User: The target is a phosphopantetheine-binding protein from Paenibacillus.

Target sequence: MGNVEQIVLNSYRKVLEDSGRDTNVSLDVVIGRNTGLDSLGLVNLMVEIEEALDITLESVLIEIRQSIMLFELVPLVERALKESMS

Starting nanobody, numbered sequentially along the chain: EVQLQASGGGLVQAGGSLRLSCAASGSTVDFLPMAWYRQSPGKERELVAKSVLGLTKYADSVKGRFTISNDAAKNTVDLQMNSLKPEDTAVYYCNAKDILRTRPSGDGEDVWGQGTQVTVSS

Co-folded model of the target and the binder:
Amino acid sequence: MGNVEQIVLNSYRKVLEDSGRDTNVSLDVVIGRNTGLDSLGLVNLMVEIEEALDITLESVLIEIRQSIMLFELVPLVERALKESMS
Amino acid sequence: EVQLQASGGGLVQAGGSLRLSCAASGSTVDFLPMAWYRQSPGKERELVAKSVLGLTKYADSVKGRFTISNDAAKNTVDLQMNSLKPEDTAVYYCNAKDILRTRPSGDGEDVWGQGTQVTVSS
């Protein structure tokens, strides 16, 4: 498992824990209300990822909002990380 | 629990080199976002270099002179400092983000090592 994958998964678990949900999850989930990733949940997830990596996700914000599956965020976060570290 | 110990500081003449090392325990350095900061008297602590998942970034004032690298065998994050200037004189601190610990606040947990003094004489 790649390191960005682990960070996204850990960040998702933090969002779920903060909202009182079961944290036994994977990246193979649909982004939506039923998985804790409604609009607020997704914003909270982005904040957790930004804090964990000390980056901004602004350059990929639109693509994150268009994502259907959580694993789709991994390449987006990788790109934002690469841009931030350049 | 991640713990950090910085070493390698000292007195060096301008133009010289030093290598700082930040030893980590409780996790592997390749997994953690790691950074070196420095603080001169009367100034705020400033970022010198950071290493995140194999990518590196440097403050403009040290680009081309300093190199951050991970040493998996020693579980350290090292800062090679070349072409040192008197302006580099500071206490240097290593920092890690402990991404494996959950925090209620939503902030990443910063872990700091003790500082190591670098003094560059003219």

All structures and outcomes here are computed, so any statement about binding is a prediction from a modeled interface, not a measurement.

What does K50I do in the binder's CDR2?

Model: Predicted binding is weaker. A long, positive side chain becomes a branched hydrophobic one, but neither version settles into a reliable pose, so contacts cannot explain the difference. The parent sequence keeps Lys50.

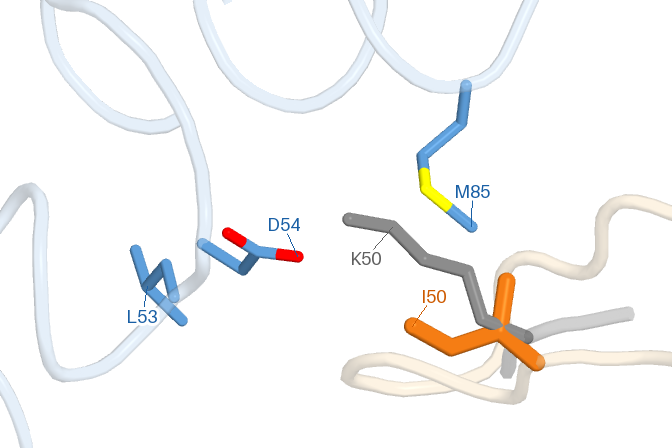
K50I near target Leu53, Asp54 and Met85, with the old side chain gray, the new one orange and target residues blue. In every panel, a dashed line is a polar contact in that particular model; the description keeps to bonds found in a majority of the models.

User: What about I99L+S105R in CDR3?

Model: This mutant is a better predicted binder and becomes the parent sequence. A defined pose emerges, with Leu99 resting against the target's helical Ala52 and Arg105 grazing its Val47. Leucine may fit that small nonpolar surface better than isoleucine, though the mutations arrive together and neither can take the credit.

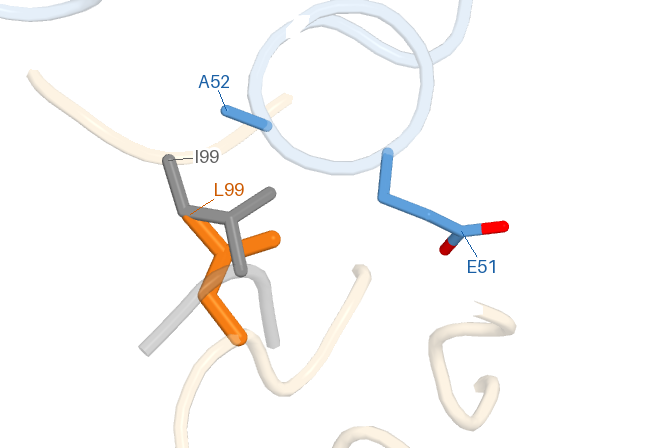
I99L beside target Glu51 and Ala52, with the old binder overlaid on the new pose.

User: How does L32Y+P33Y+G106Y fare?

Model: It comes out far ahead in the prediction, and all three mutations carry forward. In CDR1, Leu32 has no stable contact, whereas Tyr32 packs against target Ile7 and hydrogen-bonds to the backbone of Ala52. Pro33 lies against target Leu53 and Asp54; Tyr33 both leans on Asp54 and hydrogen-bonds to it. Tyrosine plausibly suits this mixed surface by pairing a broad ring with a hydroxyl.

In CDR3, Gly106 brushes target Val47 and Glu51, while Tyr106 finds no lasting partner. The pose also moves: binder Lys97 trades Asp54 for a hydrogen bond to the Glu51 backbone, and Leu99 leaves Ala52. The gain belongs to the set as a whole.

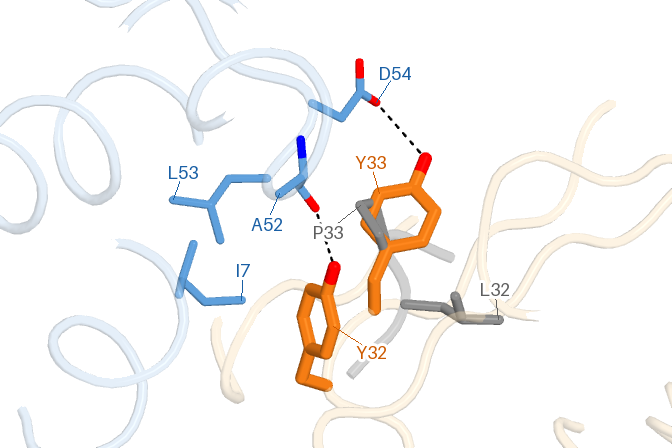
P33Y and L32Y with target Ile7, Ala52, Leu53 and Asp54.

User: And G108I in CDR3?

Model: The calculation favors it, so Ile108 joins the parent sequence. Glycine has no steady contact here, while isoleucine supplies a hydrophobic side chain that covers target Ala52. Binder Tyr32 now packs on Ala52 too, Leu99 meets target Asn10, and the Tyr106 backbone hydrogen-bonds to Asn10. The added bulk appears to help seat both loops.

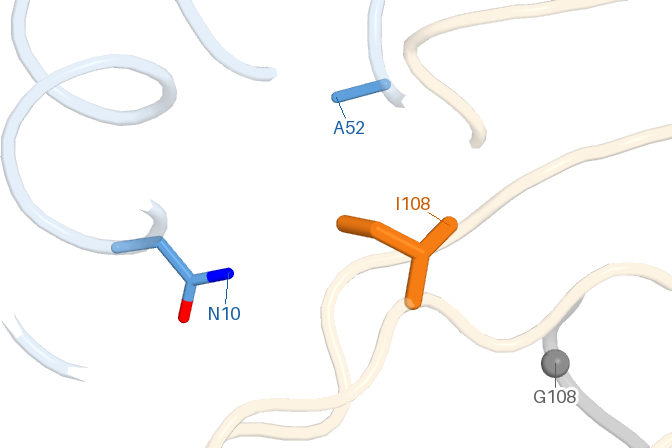
G108I near target Asn10 and Ala52, with the old binder superimposed on the new pose.

User: What happens with K50L+V52Y+R105S?

Model: The mutant is far less likely to bind, by the model, and has no dependable pose. In the parent sequence, Lys50 forms a salt bridge with target Asp54, hydrogen-bonds to its backbone and packs on Met85. Val52, also in CDR2, nestles against target Leu53, Leu81 and Met85, while Arg105 pairs with Glu17. Leucine and serine cannot form those salt bridges, and tyrosine may crowd the valine's site. Any of these could contribute, and none is kept.

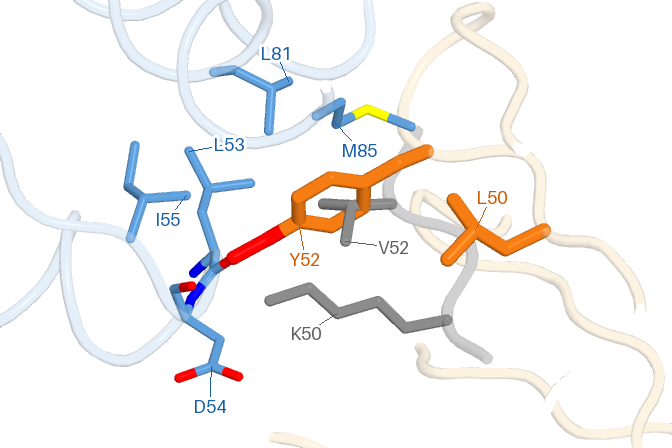
V52Y and K50L among target Leu53, Asp54, Ile55, Leu81 and Met85.

User: Does D98T in CDR3 change anything?

Model: Predicted binding is about the same. Neither aspartate nor threonine touches the target consistently, which may be why losing the charge matters so little. Asp98 stays.

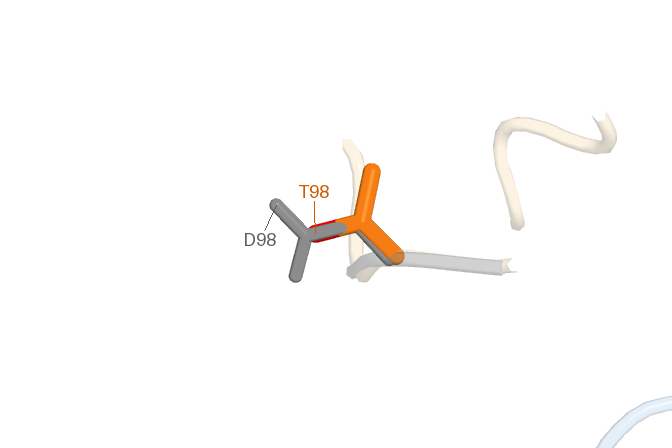
D98T, with no target residue close enough to show.

User: What about Y32M+Y33L in CDR1?

Model: It is strongly disfavored by the calculation, and the pose becomes uncertain. In the parent sequence, Tyr32 lies against target Ile7, Ala52 and Leu53 and hydrogen-bonds to the Ala52 backbone, while Tyr33 holds Asp54. Methionine and leucine offer neither a ring nor a hydroxyl, suggesting that hydrophobicity alone is not enough across this pair. Both tyrosines remain.

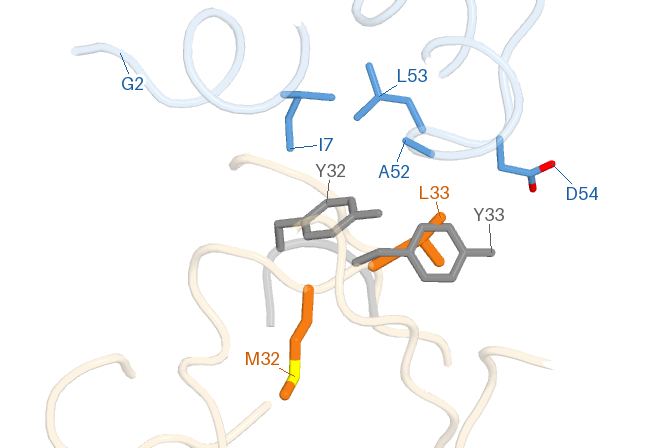
Y32M and Y33L near target Gly2, Ile7, Ala52, Leu53 and Asp54.

User: How does Y106F in CDR3 compare?

Model: It comes out roughly level in the prediction. Tyr106 packs on target Arg13, Lys14 and Thr23 and hydrogen-bonds to Thr23. Phenylalanine loses that bond but retains the packing and the backbone bond to Asn10, and also touches Glu17. The hydroxyl therefore seems dispensable here. The parent sequence keeps Tyr106.

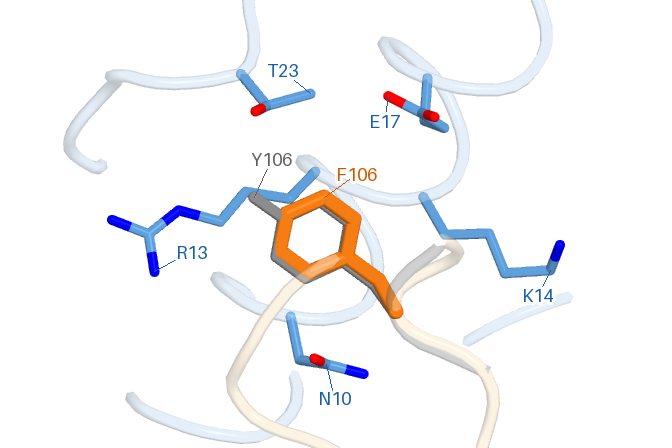
Y106F with target Asn10, Arg13, Lys14, Glu17 and Thr23.

User: What does L55P do in CDR2?

Model: It gives a much poorer predicted binder and is dropped. Leu55 spans Leu81, Lys82 and Met85 on the target's C-terminal helix, whereas proline reaches only Met85. Its short ring probably leaves hydrophobic surface uncovered, and its constrained backbone may also distort the loop.

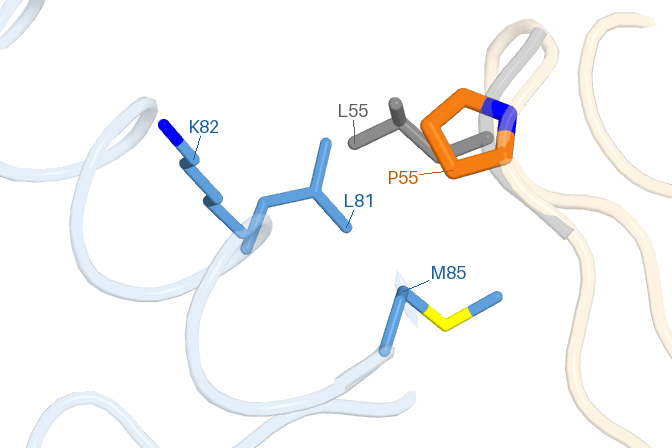
L55P against target Leu81, Lys82 and Met85.

User: And R101S in CDR3?

Model: Predicted binding is essentially unchanged. Arg101 only skims target Gln6, and serine makes no stable contact, so there seems little to lose. The parent sequence stays as it is.

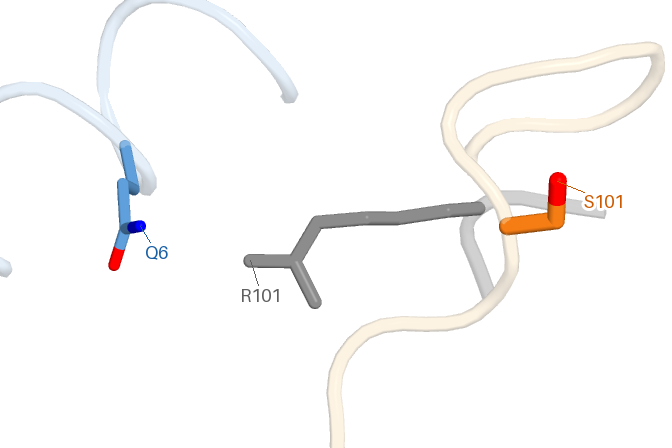
R101S near target Gln6.

User: What is the result of Y33L+L55Y?

Model: This mutant falls far behind in the prediction and is not kept. Tyr55 preserves the leucine's packing on target Leu81, Lys82 and Met85 and adds a hydrogen bond to Glu78. Leu33, however, only brushes target Leu53 and Asp54, without the tyrosine's hydrogen bond. The pose shifts, pulling binder Tyr32 off Ile7 and Ala52 and bringing binder Phe31 onto Asn3 and Gln6. Disruption of CDR1 is a plausible cause, but the effect of Tyr55 alone is unknown.

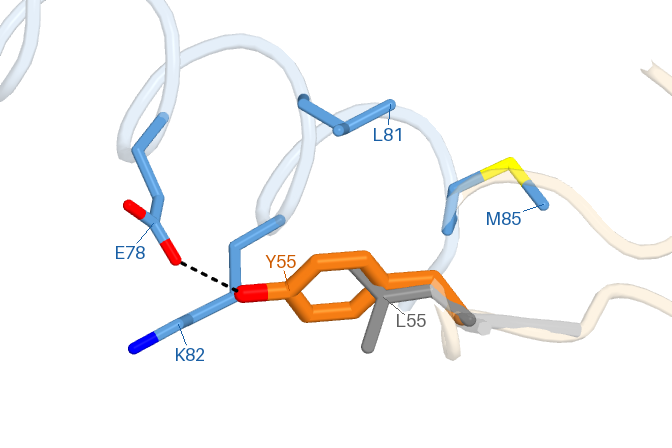
L55Y with target Glu78, Leu81, Lys82 and Met85.

User: How about Y32A+K57W?

Model: Predicted binding is weaker, so neither mutation carries forward. Ala32 loses the tyrosine's contacts with target Ile7, Ala52 and Leu53. In CDR2, Trp57 still packs on target Met85 but lacks the lysine's hydrogen bond to the Ser84 backbone. Other contacts rearrange: binder Leu53 reaches Ile7, and Leu99 touches Ala52 and replaces Tyr106 in hydrogen-bonding to Asn10. These apparently fall short of compensating, and either mutation could be responsible.

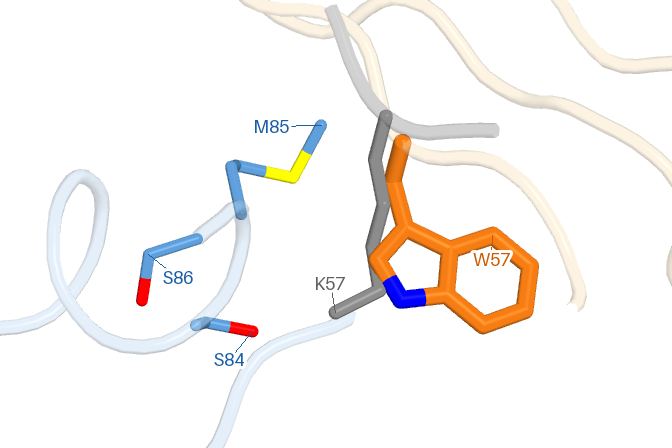
K57W beside target Ser84, Met85 and Ser86.

User: What does Y33S do on its own?

Model: It makes the binder much less likely to bind, by the model, and Tyr33 stays. Serine has a hydroxyl but is probably too short to reach target Asp54, and it makes no steady contact. The pose moves, with binder Tyr32 again leaving Ile7 and Ala52, Phe31 meeting Asn3 and Gln6, and Leu55 touching target Met1. This single mutation suggests that Tyr33 also helps hold its neighbor in place.

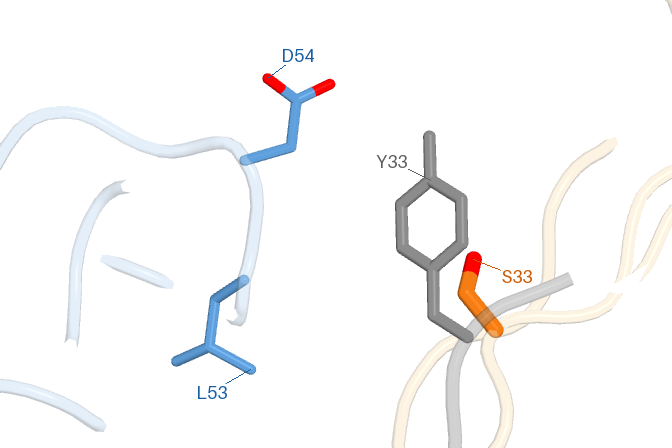
Y33S near target Leu53 and Asp54.

User: And Y33R+L53I, in CDR1 and CDR2?

Model: The calculation strongly disfavors the pair, and it is set aside. Arginine could in principle form a salt bridge with target Asp54, yet Arg33 finds no stable partner. Binder Leu53 packs on target Gly2, Asn3, Val4, Leu53 and Leu81; Ile53 keeps Asn3 and Leu81, loses the rest and adds Ile7. The pose shifts and binder Tyr32 is dislodged, as with Y33S, so losing Tyr33 may be explanation enough.

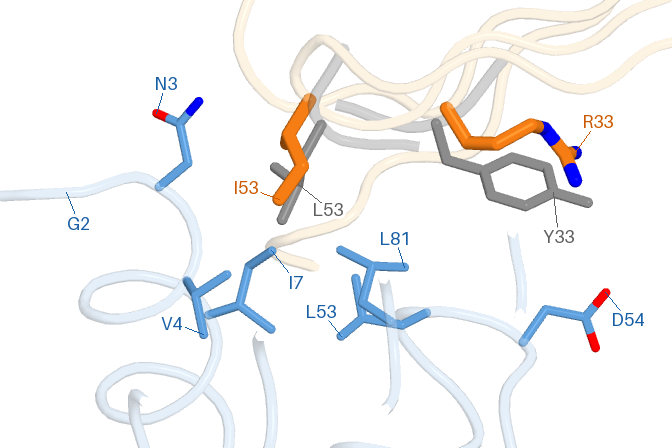
L53I and Y33R with target Gly2, Asn3, Val4, Ile7, Leu53, Asp54 and Leu81.

User: What happens with V29S+D107G?

Model: Predicted binding is stronger, and this becomes the parent sequence. In CDR1, neither Val29 nor Ser29 has a steady target contact. In CDR3, Asp107 forms a salt bridge with target Lys14; Gly107 gives that up and takes over the backbone hydrogen bond to Asn10 from Tyr106. Glycine's flexibility may let the loop sit more comfortably against the helix, but the contacts do not clearly explain the gain, and V29S may contribute.

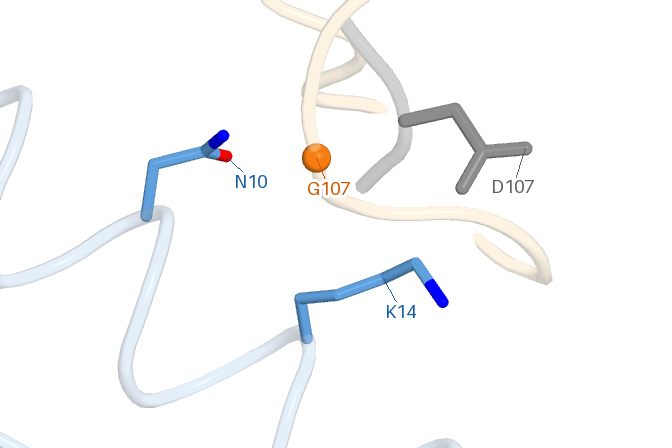
D107G beside target Asn10 and Lys14.

User: How does L53R+R105K fare?

Model: It is a far poorer predicted binder, with no reliable pose, and is not adopted. Arg53 puts a charge where the binder's leucine meets a largely nonpolar patch that includes target Val4, Leu53 and Leu81, which is probably costly. Arg105 now hydrogen-bonds to target Glu17 through its backbone, something lysine could also do. That makes L53R the likelier cause, although the two are not separated.

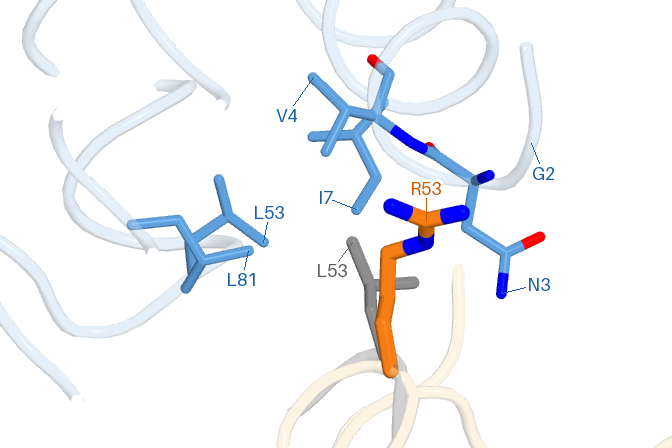
L53R among target Gly2, Asn3, Val4, Ile7, Leu53 and Leu81.

User: Which design is best overall, and what does this target want from a binder?

Model: The best carries V29S+L32Y+P33Y+I99L+S105R+G106Y+D107G+G108I. It comes out far ahead of the start in the prediction, with a confidently modeled interface.

Final sequence: EVQLQASGGGLVQAGGSLRLSCAASGSTSDFYYMAWYRQSPGKERELVAKSVLGLTKYADSVKGRFTISNDAAKNTVDLQMNSLKPEDTAVYYCNAKDLLRTRPRYGIEDVWGQGTQVTVSS

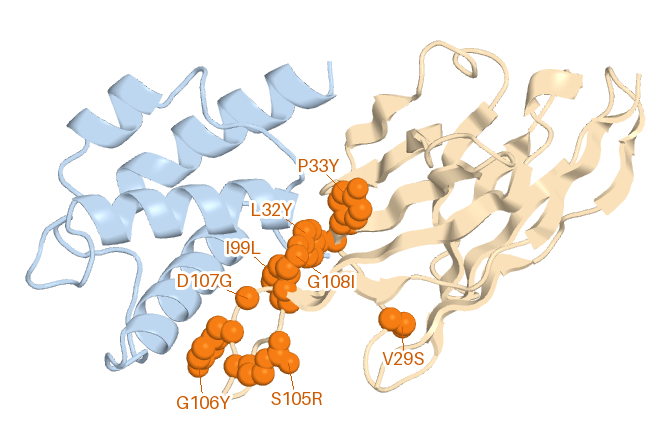
The whole final complex, with the target pale blue, the binder pale orange and side chains that differ from the start as orange spheres.

The predictions favor tyrosines at binder positions 32 and 33, combining packing with hydrogen bonds to the target's Ala52 backbone and Asp54. Tyr33 has the clearest support, since every mutant replacing it falls far behind.

In CDR2, they favor keeping hydrophobic Val52, Leu53 and Leu55 against the patch formed by target Val4, Leu53, Leu81 and Met85. Beside them, binder Lys50 pairs with Asp54, and Lys57 hydrogen-bonds to the backbone of target Ser84 and Ser86.

In CDR3, the favored design has hydrophobic Ile108 on target Ala52, Leu99 on Ile7 and Asn10, and an aromatic ring at 106, tyrosine or phenylalanine, along Arg13 and Lys14. Backbone hydrogen bonds link binder Arg105 and Tyr106 to Glu17, and Gly107 to Asn10. Positions 98 and 101 tolerate the small polar residues tried.

The predictions argue against shortening Tyr33, putting proline at 55 or removing the charge at 50. Less certainly, because those mutations come in combinations, they also discourage losing Tyr32, adding bulk at 52 or placing a charge at 53.